# A Nanobody Meets the Helix and Strand of a UPF0235 Protein

The surface we are covering belongs to a UPF0235 protein, MBMB1_0306 from Methanobacteriales. It runs from a lysine-bearing helix, through a short loop and along a strand, to a second loop carrying a histidine.

Here is the target: MQAVKTTPQGITVMIEVSPKSDQFQITGYNKWRKTLEVKIKSPPTKGKANKELMKEFSQLTGHITDIVTGHKSRQKTILIHDMDEKSFNKILKDLNLIFD

And here is our starting nanobody: QVQLVESGGGLVQAGGSLRLSCAASGFTIDYNNMAWYRQAPGKEREWVAAISFDGSLTRYADSVKGRFTISRDNAKNTVYLQMNSLKPEDTAVYYCNVDLPDDDDYLRSYWGQGTQVTVSA

A model of the two together, with the target as the first chain:
């Protein structure tokens, strides 16, 4: 999946965020934009959305998460520290998120 | 203006304890993961510990696990490093670190001036 790239610090994941949803949820993959589609509960206020993303991806993976780019945008790149692509793809598969 | 100010360093005997503080200004730490690094003479700066923005996850270098504890007090905009069972090899300048977005929306690392910790035999 082209949304996920390996770096020396871990992995980066390109995401597109939809705010003000009922729950946090990874919902799919946009092949056109090459982004993982993510719904969040927080309003579009930039500080709250970024906090929710860092908290939820850190809880999902067990690894500290930063927002690397797109702090003010719905299109963001996150860094998940000390994680590899294989482990992240297994997490997605365990959530029944299988992307061609 | 972003500023990090470390304090609490000093001279201590092996087996002793110190508590370092990092007071932040120009931003609020409650939106940011925070870290401690150290640099001994003649060595590269090395990561020591990190804490997530909400304190729910902490990580430690193997060399300090079980002896050091990172914590945060968001109300005081301050991060702490409790260092117990200190060894001579812990002698270093200790730096507080945060990564914040710059005007171009890329993360940039910010560092304090550091606080000296010296552990004598």
């Amino acid at each position: 999946m082209q949304a996920v790239k390996t770096t020396p610090q871990g992995i980066t994941v390109m995401i597109e965020v939809s705010p003000k949803s009922d729950q946090f949820q990874i919902t799919g993959y946009n092949k056109w934009r090459k982004t993982l589609e993510v719904k969040i509960k927080s309003p579009p206020t930039k500080g709250k959305a970024n906090k929710e993303l860092m908290k939820e991806f850190s809880q999902l993976t067990g690894h500290i998460t930063d927002i690397v780019t797109g702090h003010k945008s719905r299109q963001k790149t996150i860094l998940i520290h000390d994680m590899d692509e294989k482990s992240f793809n297994k997490i997605l598969k365990d959530l029944n998120l299988i992307f061609d | 203006q972003v500023q990090l100010v470390e304090s609490g360093g000093g001279l201590v005997q092996a087996g002793g304890s110190l508590r370092l503080s990092c007071a932040a200004s120009g931003f609020t730490i409650d939106y940011n993961n925070m870290a401690w690094y150290r640099q001994a003479p003649g060595k590269e700066r090395e990561w020591v510990a990190a804490i997530s923005f909400d304190g729910s996850l902490t990580r430690y270098a193997d060399s300090v696990k079980g002896r050091f504890t990172i914590s945060r007090d968001n109300a005081k905009n301050t991060v702490y490093l409790q260092m117990n069972s200190l060894k001579p090899e812990d002698t270093a300048v200790y730096y507080c670190n945060v990564d914040l977005p710059d005007d171009d929306d890329y993360l940039r690392s910010y560092w304090g001036q550091g606080t000296q910790v010296t552990v004598s035999a």

Residues are numbered sequentially along each chain, without an antibody numbering scheme. Every structure and binding effect you will meet is computed from modelled interfaces, and none is measured.

The nanobody's CDR1 and CDR2 loops face the target from Lys51 to Asp66, while CDR3 reaches from Asp66 to His71. A script picks the mutations, always in the nanobody, and we compare each mutant with the current lead, initially the starting design.

## Leu107 to Gly

We begin in CDR3, where Leu107 rests against the target's Asp66, Ile67, Val68 and His71. The predicted effect of glycine here is that binding gets much weaker. No reliable complex emerges. Glycine presumably leaves a gap over the strand and loosens the loop.

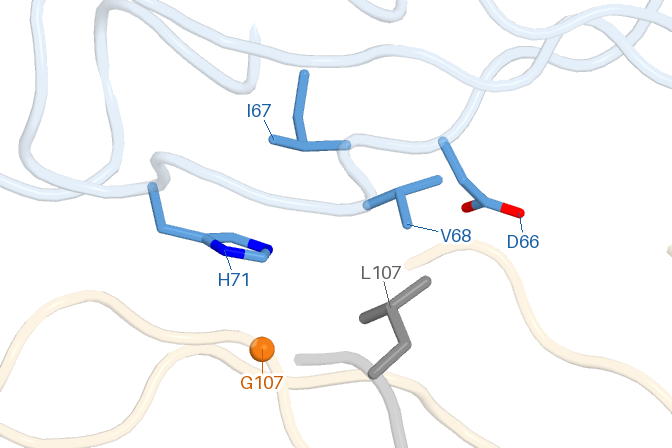
Leu107 to Gly beside Asp66, Ile67, Val68 and His71, with the old side chain gray, the new one orange and target residues blue. Throughout, dashed lines are the polar contacts of just the one model drawn; a bond that most other predictions lack is treated as absent in the text.

## Asp30 to Thr

Asp30, in CDR1, only grazes the target's Lys51. At first glance, threonine seems to hurt predicted binding. The placement becomes uncertain, perhaps because a negative charge near that lysine helps even without close contact.

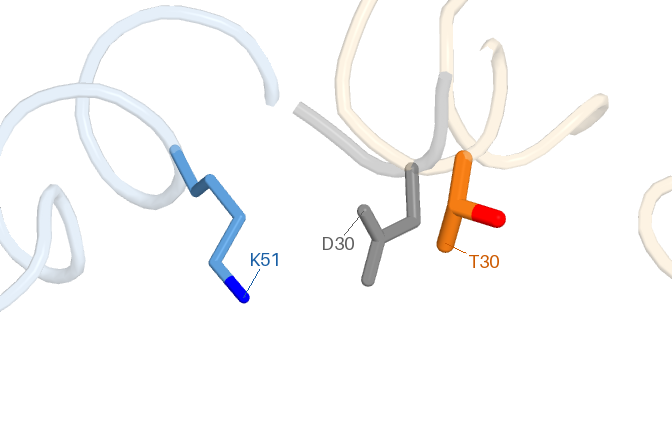
Asp30 to Thr near the target's Lys51.

## Asp105 to Glu

Asp105, in CDR3, lies against the target's Gly70 and His71, hydrogen bonding to both backbones and the histidine side chain. With glutamate, predicted binding is essentially unaffected. Yet Glu105 merely brushes target Val68 and Thr69, and the nanobody's Leu107 leaves Ile67. Apparently those hydrogen bonds are dispensable.

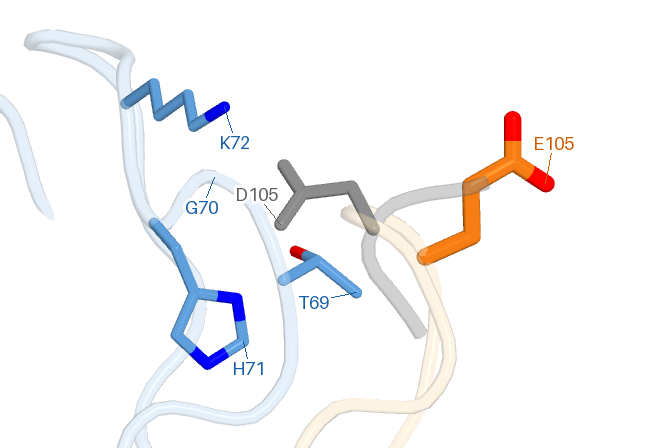
Asp105 to Glu beside target residues Thr69 to Lys72.

## Arg59 to Pro and Leu107 to Asn

Arg59, in CDR2, leans on the target's Ile64, while Leu107 covers the strand and His71. The predicted effect of this pair is that binding gets stronger, and the mutant becomes the current lead.

Pro59 keeps the Ile64 contact, joined by the nanobody's Ser52. Asn107 touches target Val68 and hydrogen bonds to His71 and the Ile67 backbone. An amide suits exposed strand backbone, and proline offers a compact nonpolar surface, but we cannot divide the credit.

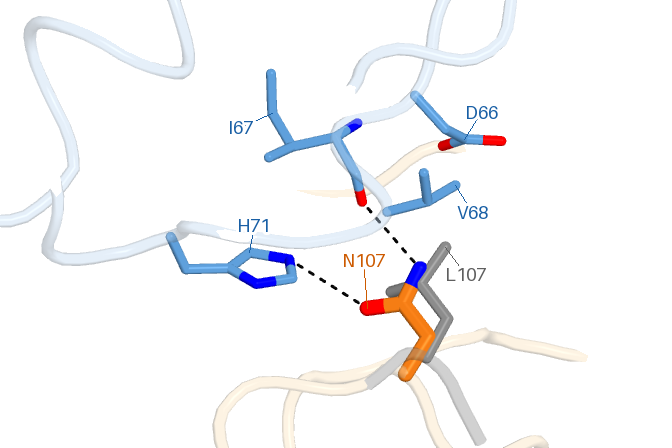
Leu107 to Asn beside the target's Asp66, Ile67, Val68 and His71.

## Asn33 to Leu and Phe53 to Trp

Asn33, in CDR1, touches target Ile64 and hydrogen bonds to Asp66 and the Thr65 backbone. Phe53, in CDR2, sits on the helix at Lys51, Met54 and Lys55. In the model, this pair seems to hurt binding badly, leaving no dependable arrangement. Leucine cannot make asparagine's side-chain hydrogen bonds, and tryptophan may crowd the helix; either could be responsible.

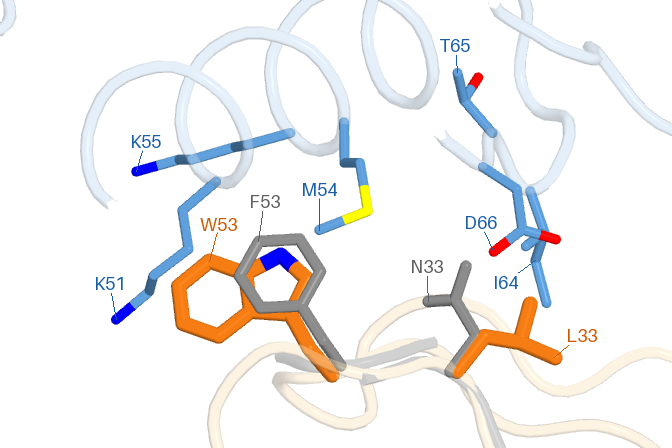
Phe53 to Trp and Asn33 to Leu, overlaid on the earlier pose, near target Lys51, Met54, Lys55 and Ile64 to Asp66.

## Asp30 to Glu and Tyr31 to His

In the current lead, Asp30 has no steady partner, and Tyr31 lies against the target's Lys51. Under these mutations, predicted binding is far worse. The model cannot settle on a complex. The negative charge is retained, so altered reach or ring chemistry may matter.

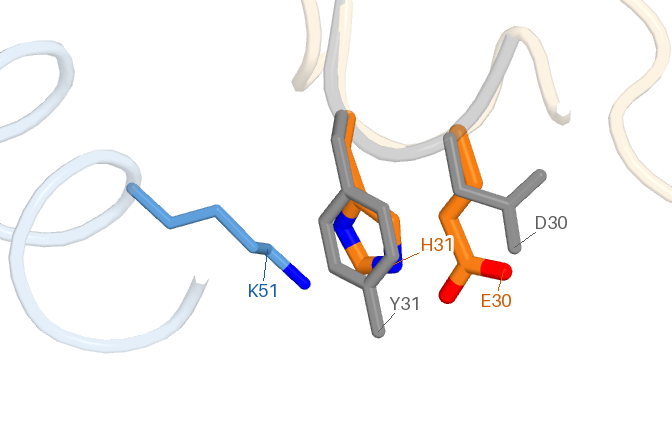
Tyr31 to His and Asp30 to Glu, overlaid on the earlier pose, near target Lys51.

## Pro59 to Ser

Pro59 rests on the target's Ile64. With serine, binding is expected to get weaker. Ser59 finds a hydrogen bond to target Asp82, but the Ile64 contact goes, and the nanobody's Asp105 loses bonds to Gly70 and His71. The new polar contact apparently cannot replace proline's fit.

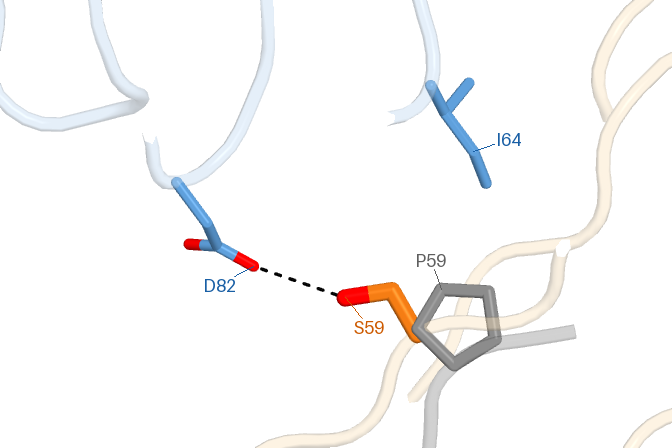
Pro59 to Ser with the target's Ile64 and Asp82.

## Ile51 to Leu and Asn107 to Ile

The nanobody's Ile51, in CDR2, hardly reaches target Ile64, while Asn107 touches Val68 and bonds to Ile67 and His71. The quick verdict is that predicted binding suffers greatly. No trustworthy complex forms. Isoleucine gives up the amide's bonds, although leucine served here initially, so its branching or the other mutation may contribute.

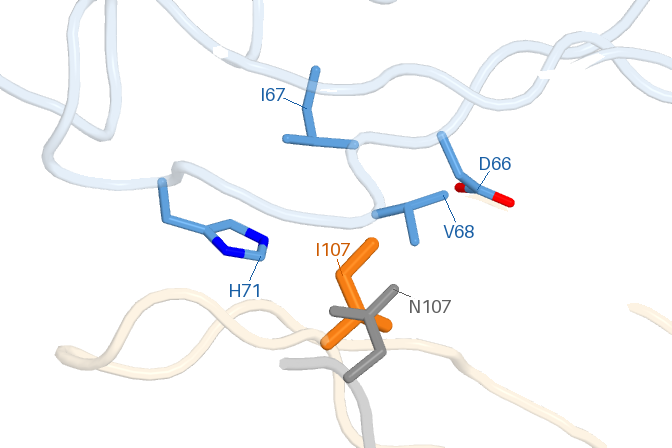
Asn107 to Ile beside the target's Asp66, Ile67, Val68 and His71.

## Asn33, Leu57 and Asp105 to Tyr

Asn33 bonds to the target strand, Asp105 to the histidine loop, and Leu57, in CDR2, nestles against target Gly62, His63 and Ile64. With tyrosine at all three, modelled binding is far worse. The docking is unresolved, plausibly because these close contacts leave little room for rings.

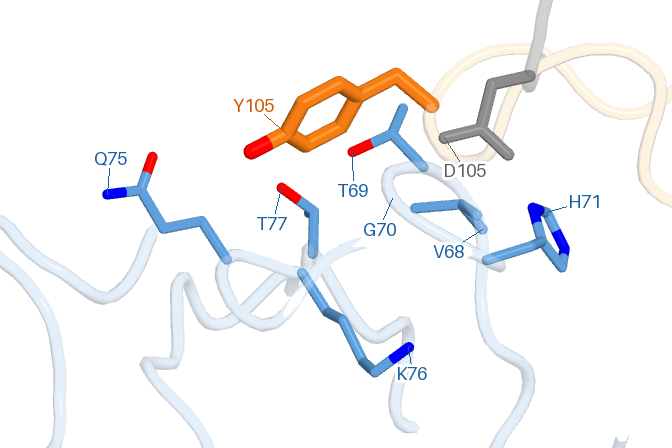
Asp105 to Tyr, overlaid on the earlier pose, near target Val68 to His71 and Gln75 to Thr77.

## Tyr31 to Ser

Tyr31 lays its ring against the target's Lys51. The computed effect of serine is that binding gets stronger, and this mutant becomes the current lead. Ser31 hydrogen bonds to that same lysine. A short side chain probably puts its hydroxyl where the lysine's charged tip can use it.

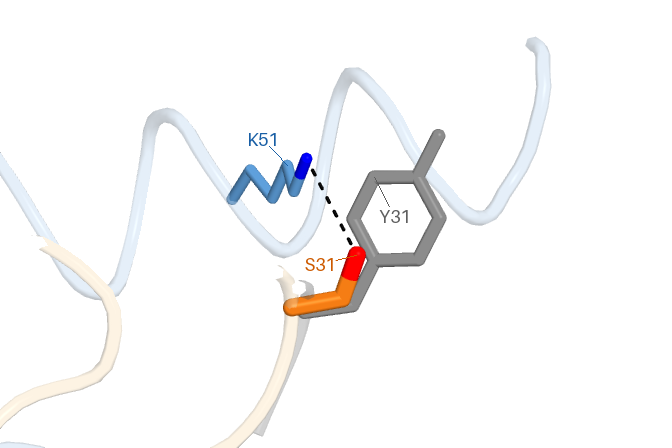
Tyr31 to Ser beside the target's Lys51.

## Ser31 to Trp and Pro59 to Trp

Ser31 bonds to target Lys51, and Pro59 touches Ile64. On a quick look, two tryptophans seem to hurt predicted binding severely. We get no credible placement. The serine hydroxyl is gone, and either large ring could push the partners apart.

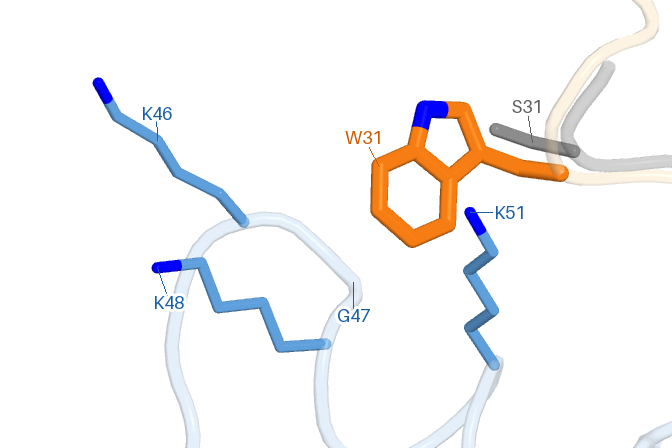
Ser31 to Trp near the target's Lys46, Gly47, Lys48 and Lys51.

## Asn32 to His

Asn32, in CDR1, has no consistent contact with the target. Under this mutation, computed binding is about the same. His32 finds no partner either, which probably explains the indifference. The current lead keeps asparagine.

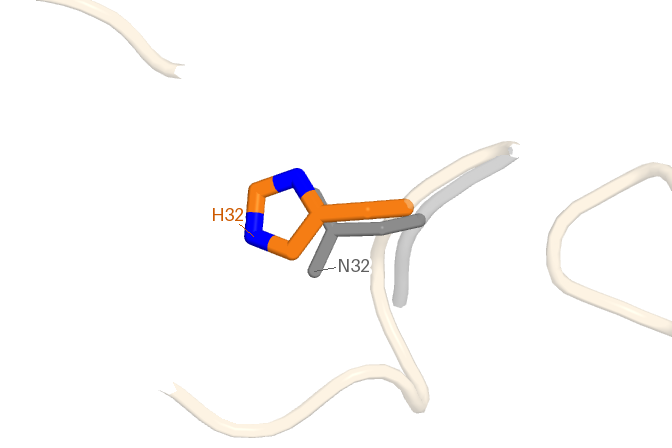
Asn32 to His, with no target residue close enough to draw.

## Pro59 to Leu, Pro101 to Ile and Asn107 to Gln

Pro59 touches target Ile64, Pro101 in CDR3 touches His71, and Asn107 bonds to His71 and the Ile67 backbone. Replacing all three is predicted to make binding much weaker. No clear pose survives. Losing the prolines may reshape the loops, while glutamine's longer amide could overshoot its partners.

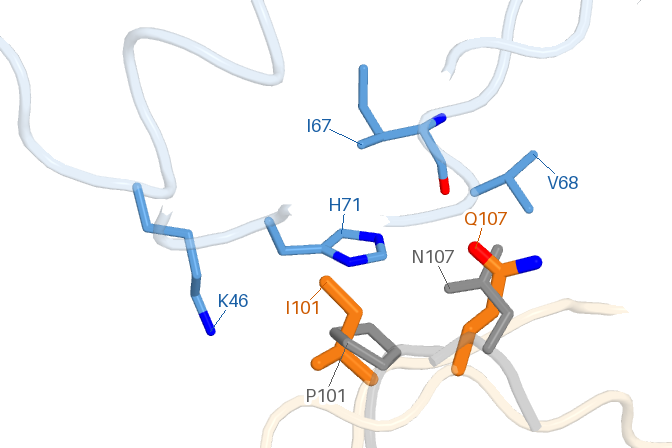
Asn107 to Gln and Pro101 to Ile near target Lys46, Ile67, Val68 and His71.

## Ser31 to His, Leu57 to Ser and Tyr106 to Gly

Ser31 bonds to target Lys51, Leu57 covers Gly62 through Ile64, and Tyr106, in CDR3, rests on Thr69. In short, this trio seems very damaging to predicted binding. The model finds no firm placement. Contacts in all three loops are disturbed together, so we cannot single one out.

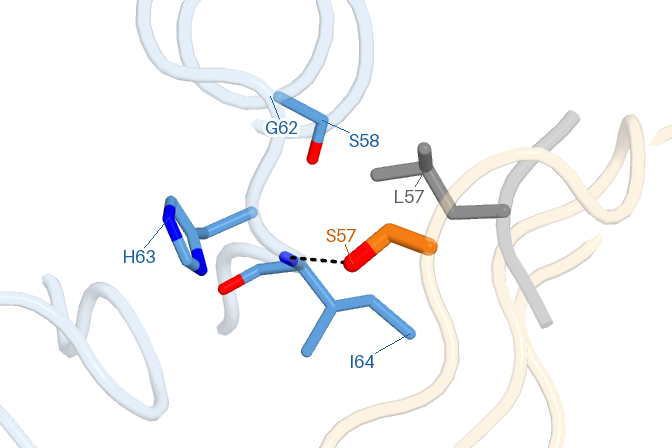
Leu57 to Ser beside the target's Ser58, Gly62, His63 and Ile64.

## Leu57 to Phe and Asp103 to Trp

Leu57 fits against target Gly62, His63 and Ile64, whereas Asp103, in CDR3, has no regular partner. With this pair, predicted binding is far worse.

Phe57 touches target Ser58, Gly62 and Ile64 but misses His63, and the nanobody's Ser52 comes off Ile64. Trp103 makes no steady contact. The ring at 57 may wedge CDR2 away, though tryptophan could also be disturbing CDR3.

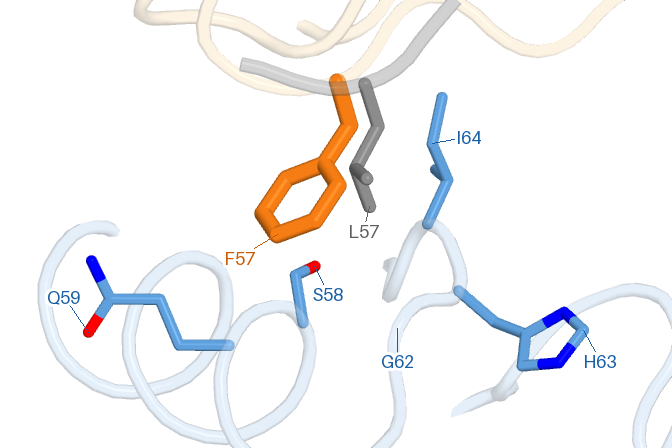
Leu57 to Phe beside the target's Ser58, Gln59 and Gly62 to Ile64.

## Ser31 to Tyr, Phe53 to His and Asn107 to Gly

Ser31 bonds to target Lys51, Phe53 covers the helix, and Asn107 bonds to Ile67 and His71. These mutations are expected to make binding much weaker. The complex is poorly defined. Both tyrosine at 31 and glycine at 107 fared worse than their alternatives earlier, so we learn little about His53 itself.

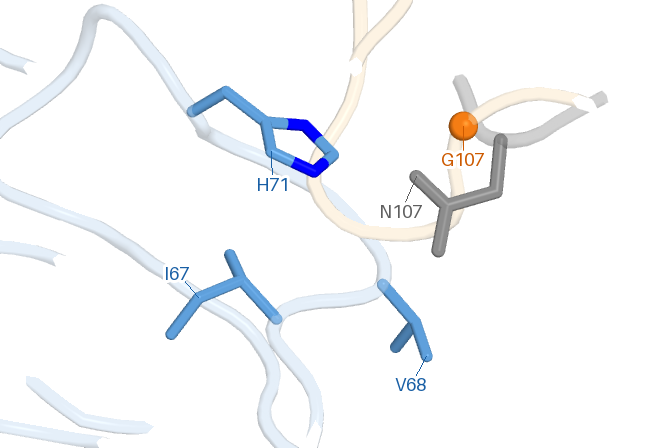
Asn107 to Gly, overlaid on the earlier pose, near target Ile67, Val68 and His71.

## Asn32 to His, Ser56 to Ala and Tyr106 to Lys

Neither Asn32 nor Ser56, in CDR2, steadily touches the target, while Tyr106 lies on its Thr69. At a glance, this combination seems to help predicted binding, and it becomes the current lead.

His32 and Ala56 stay out of contact, and Lys106 only skims target Val68 and His71. However, the nanobody's Asp104 gains a backbone-to-backbone hydrogen bond with Gly70, as Asp105 releases Gly70 and the His71 backbone. That rearrangement may explain the gain. His32 was neutral alone, but the other mutations remain unseparated.

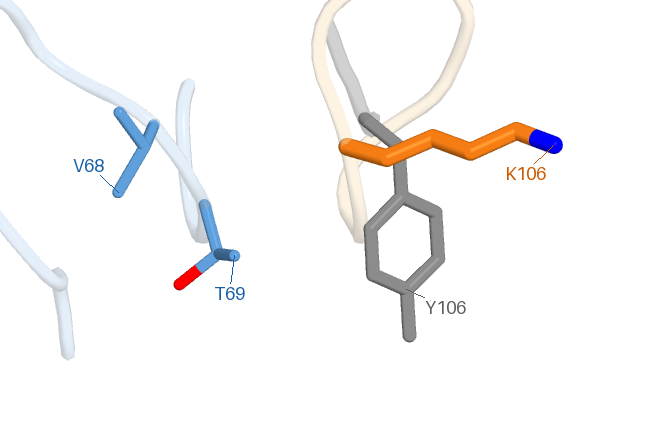
Tyr106 to Lys near the target's Val68 and Thr69.

## Asp54 to Asn, Pro101 to Thr and Asp104 to Ser

The nanobody's Asp54, in CDR2, grazes target Lys55, and Pro101 touches His71. Asp104 lies against Gly70 and bonds to the backbones of Gly70, His71 and Lys72. Under these mutations, modelled binding is far worse. No convincing pose remains. Two negative charges near lysines disappear, along with a loop-stiffening proline, and any could matter.

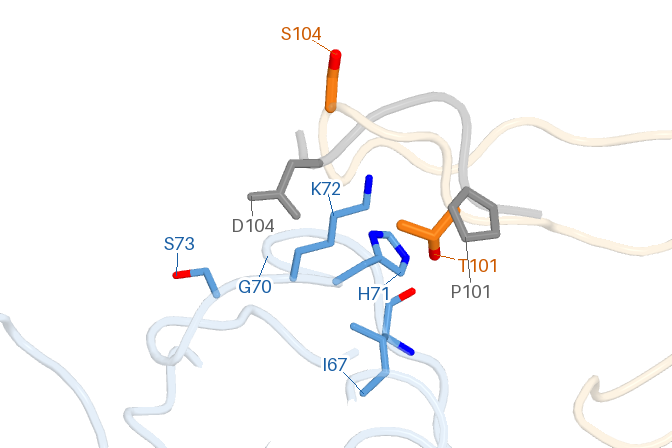
Asp104 to Ser and Pro101 to Thr, overlaid on the earlier pose, near target Ile67 and Gly70 to Ser73.

## Pro59 to Leu

Pro59 sits against the target's Ile64. The predicted effect of leucine alone is that binding gets much weaker. Leu59 still touches Ile64, but the nanobody shifts: its Leu57 leaves target Ser58, and its Asp104 loses the backbone bond to Gly70. Since serine also fell short, proline's compact, rigid shape probably matters more than greasiness.

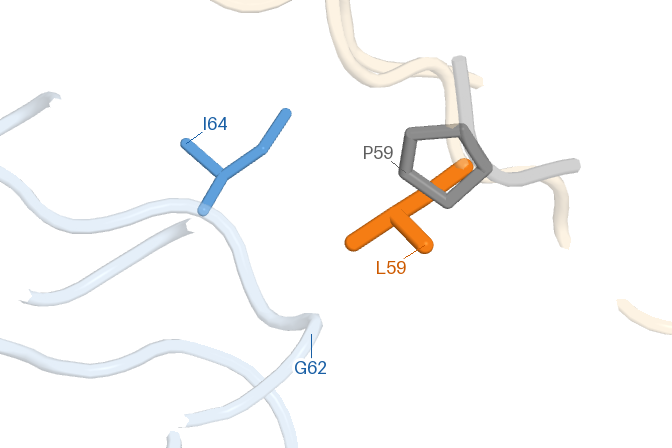
Pro59 to Leu beside the target's Gly62 and Ile64.

## What this target wants from a binder

Our best design carries Tyr31 to Ser, Asn32 to His, Ser56 to Ala, Arg59 to Pro, Tyr106 to Lys and Leu107 to Asn. Its interface is confidently modelled, and its predicted binding is far better than the start's.

Here is its sequence: QVQLVESGGGLVQAGGSLRLSCAASGFTIDSHNMAWYRQAPGKEREWVAAISFDGALTPYADSVKGRFTISRDNAKNTVYLQMNSLKPEDTAVYYCNVDLPDDDDKNRSYWGQGTQVTVSA

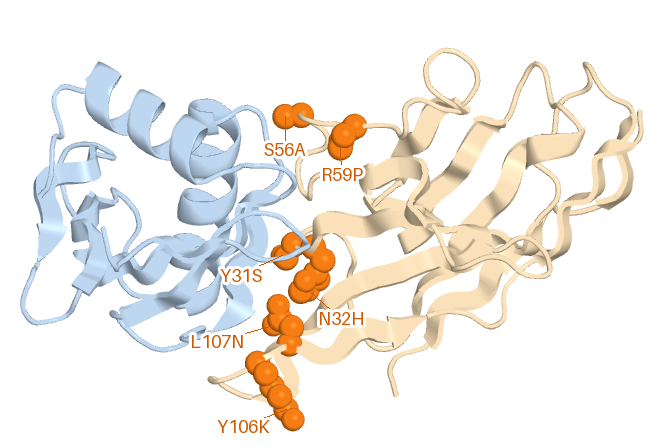
The whole final complex, with the target pale blue, the nanobody pale orange and side chains that differ from the start as orange spheres.

At the target's helix, the predictions favor a small hydrogen-bonding side chain, Ser31, facing Lys51, with aromatic Phe53 across Lys51, Met54 and Lys55. Around the target's Ile64, they favor a snug cluster of Ser52, Leu57 and especially Pro59.

Along the strand, they favor short amides: Asn33 for the target's Thr65 and Asp66, and Asn107 for Ile67 and His71. At the following loop, Pro101 rests on His71 while Asp104 holds the backbone from Gly70 to Lys72. Positions 33, 53, 57, 101 and 104 were only changed in combinations, so their preferences are less certain.

Positions 32 and 105 tolerate histidine and glutamate, respectively. The predictions argue against glycine at 107, threonine at 30, serine or leucine at 59, and combinations that push bulkier rings into this closely fitted surface.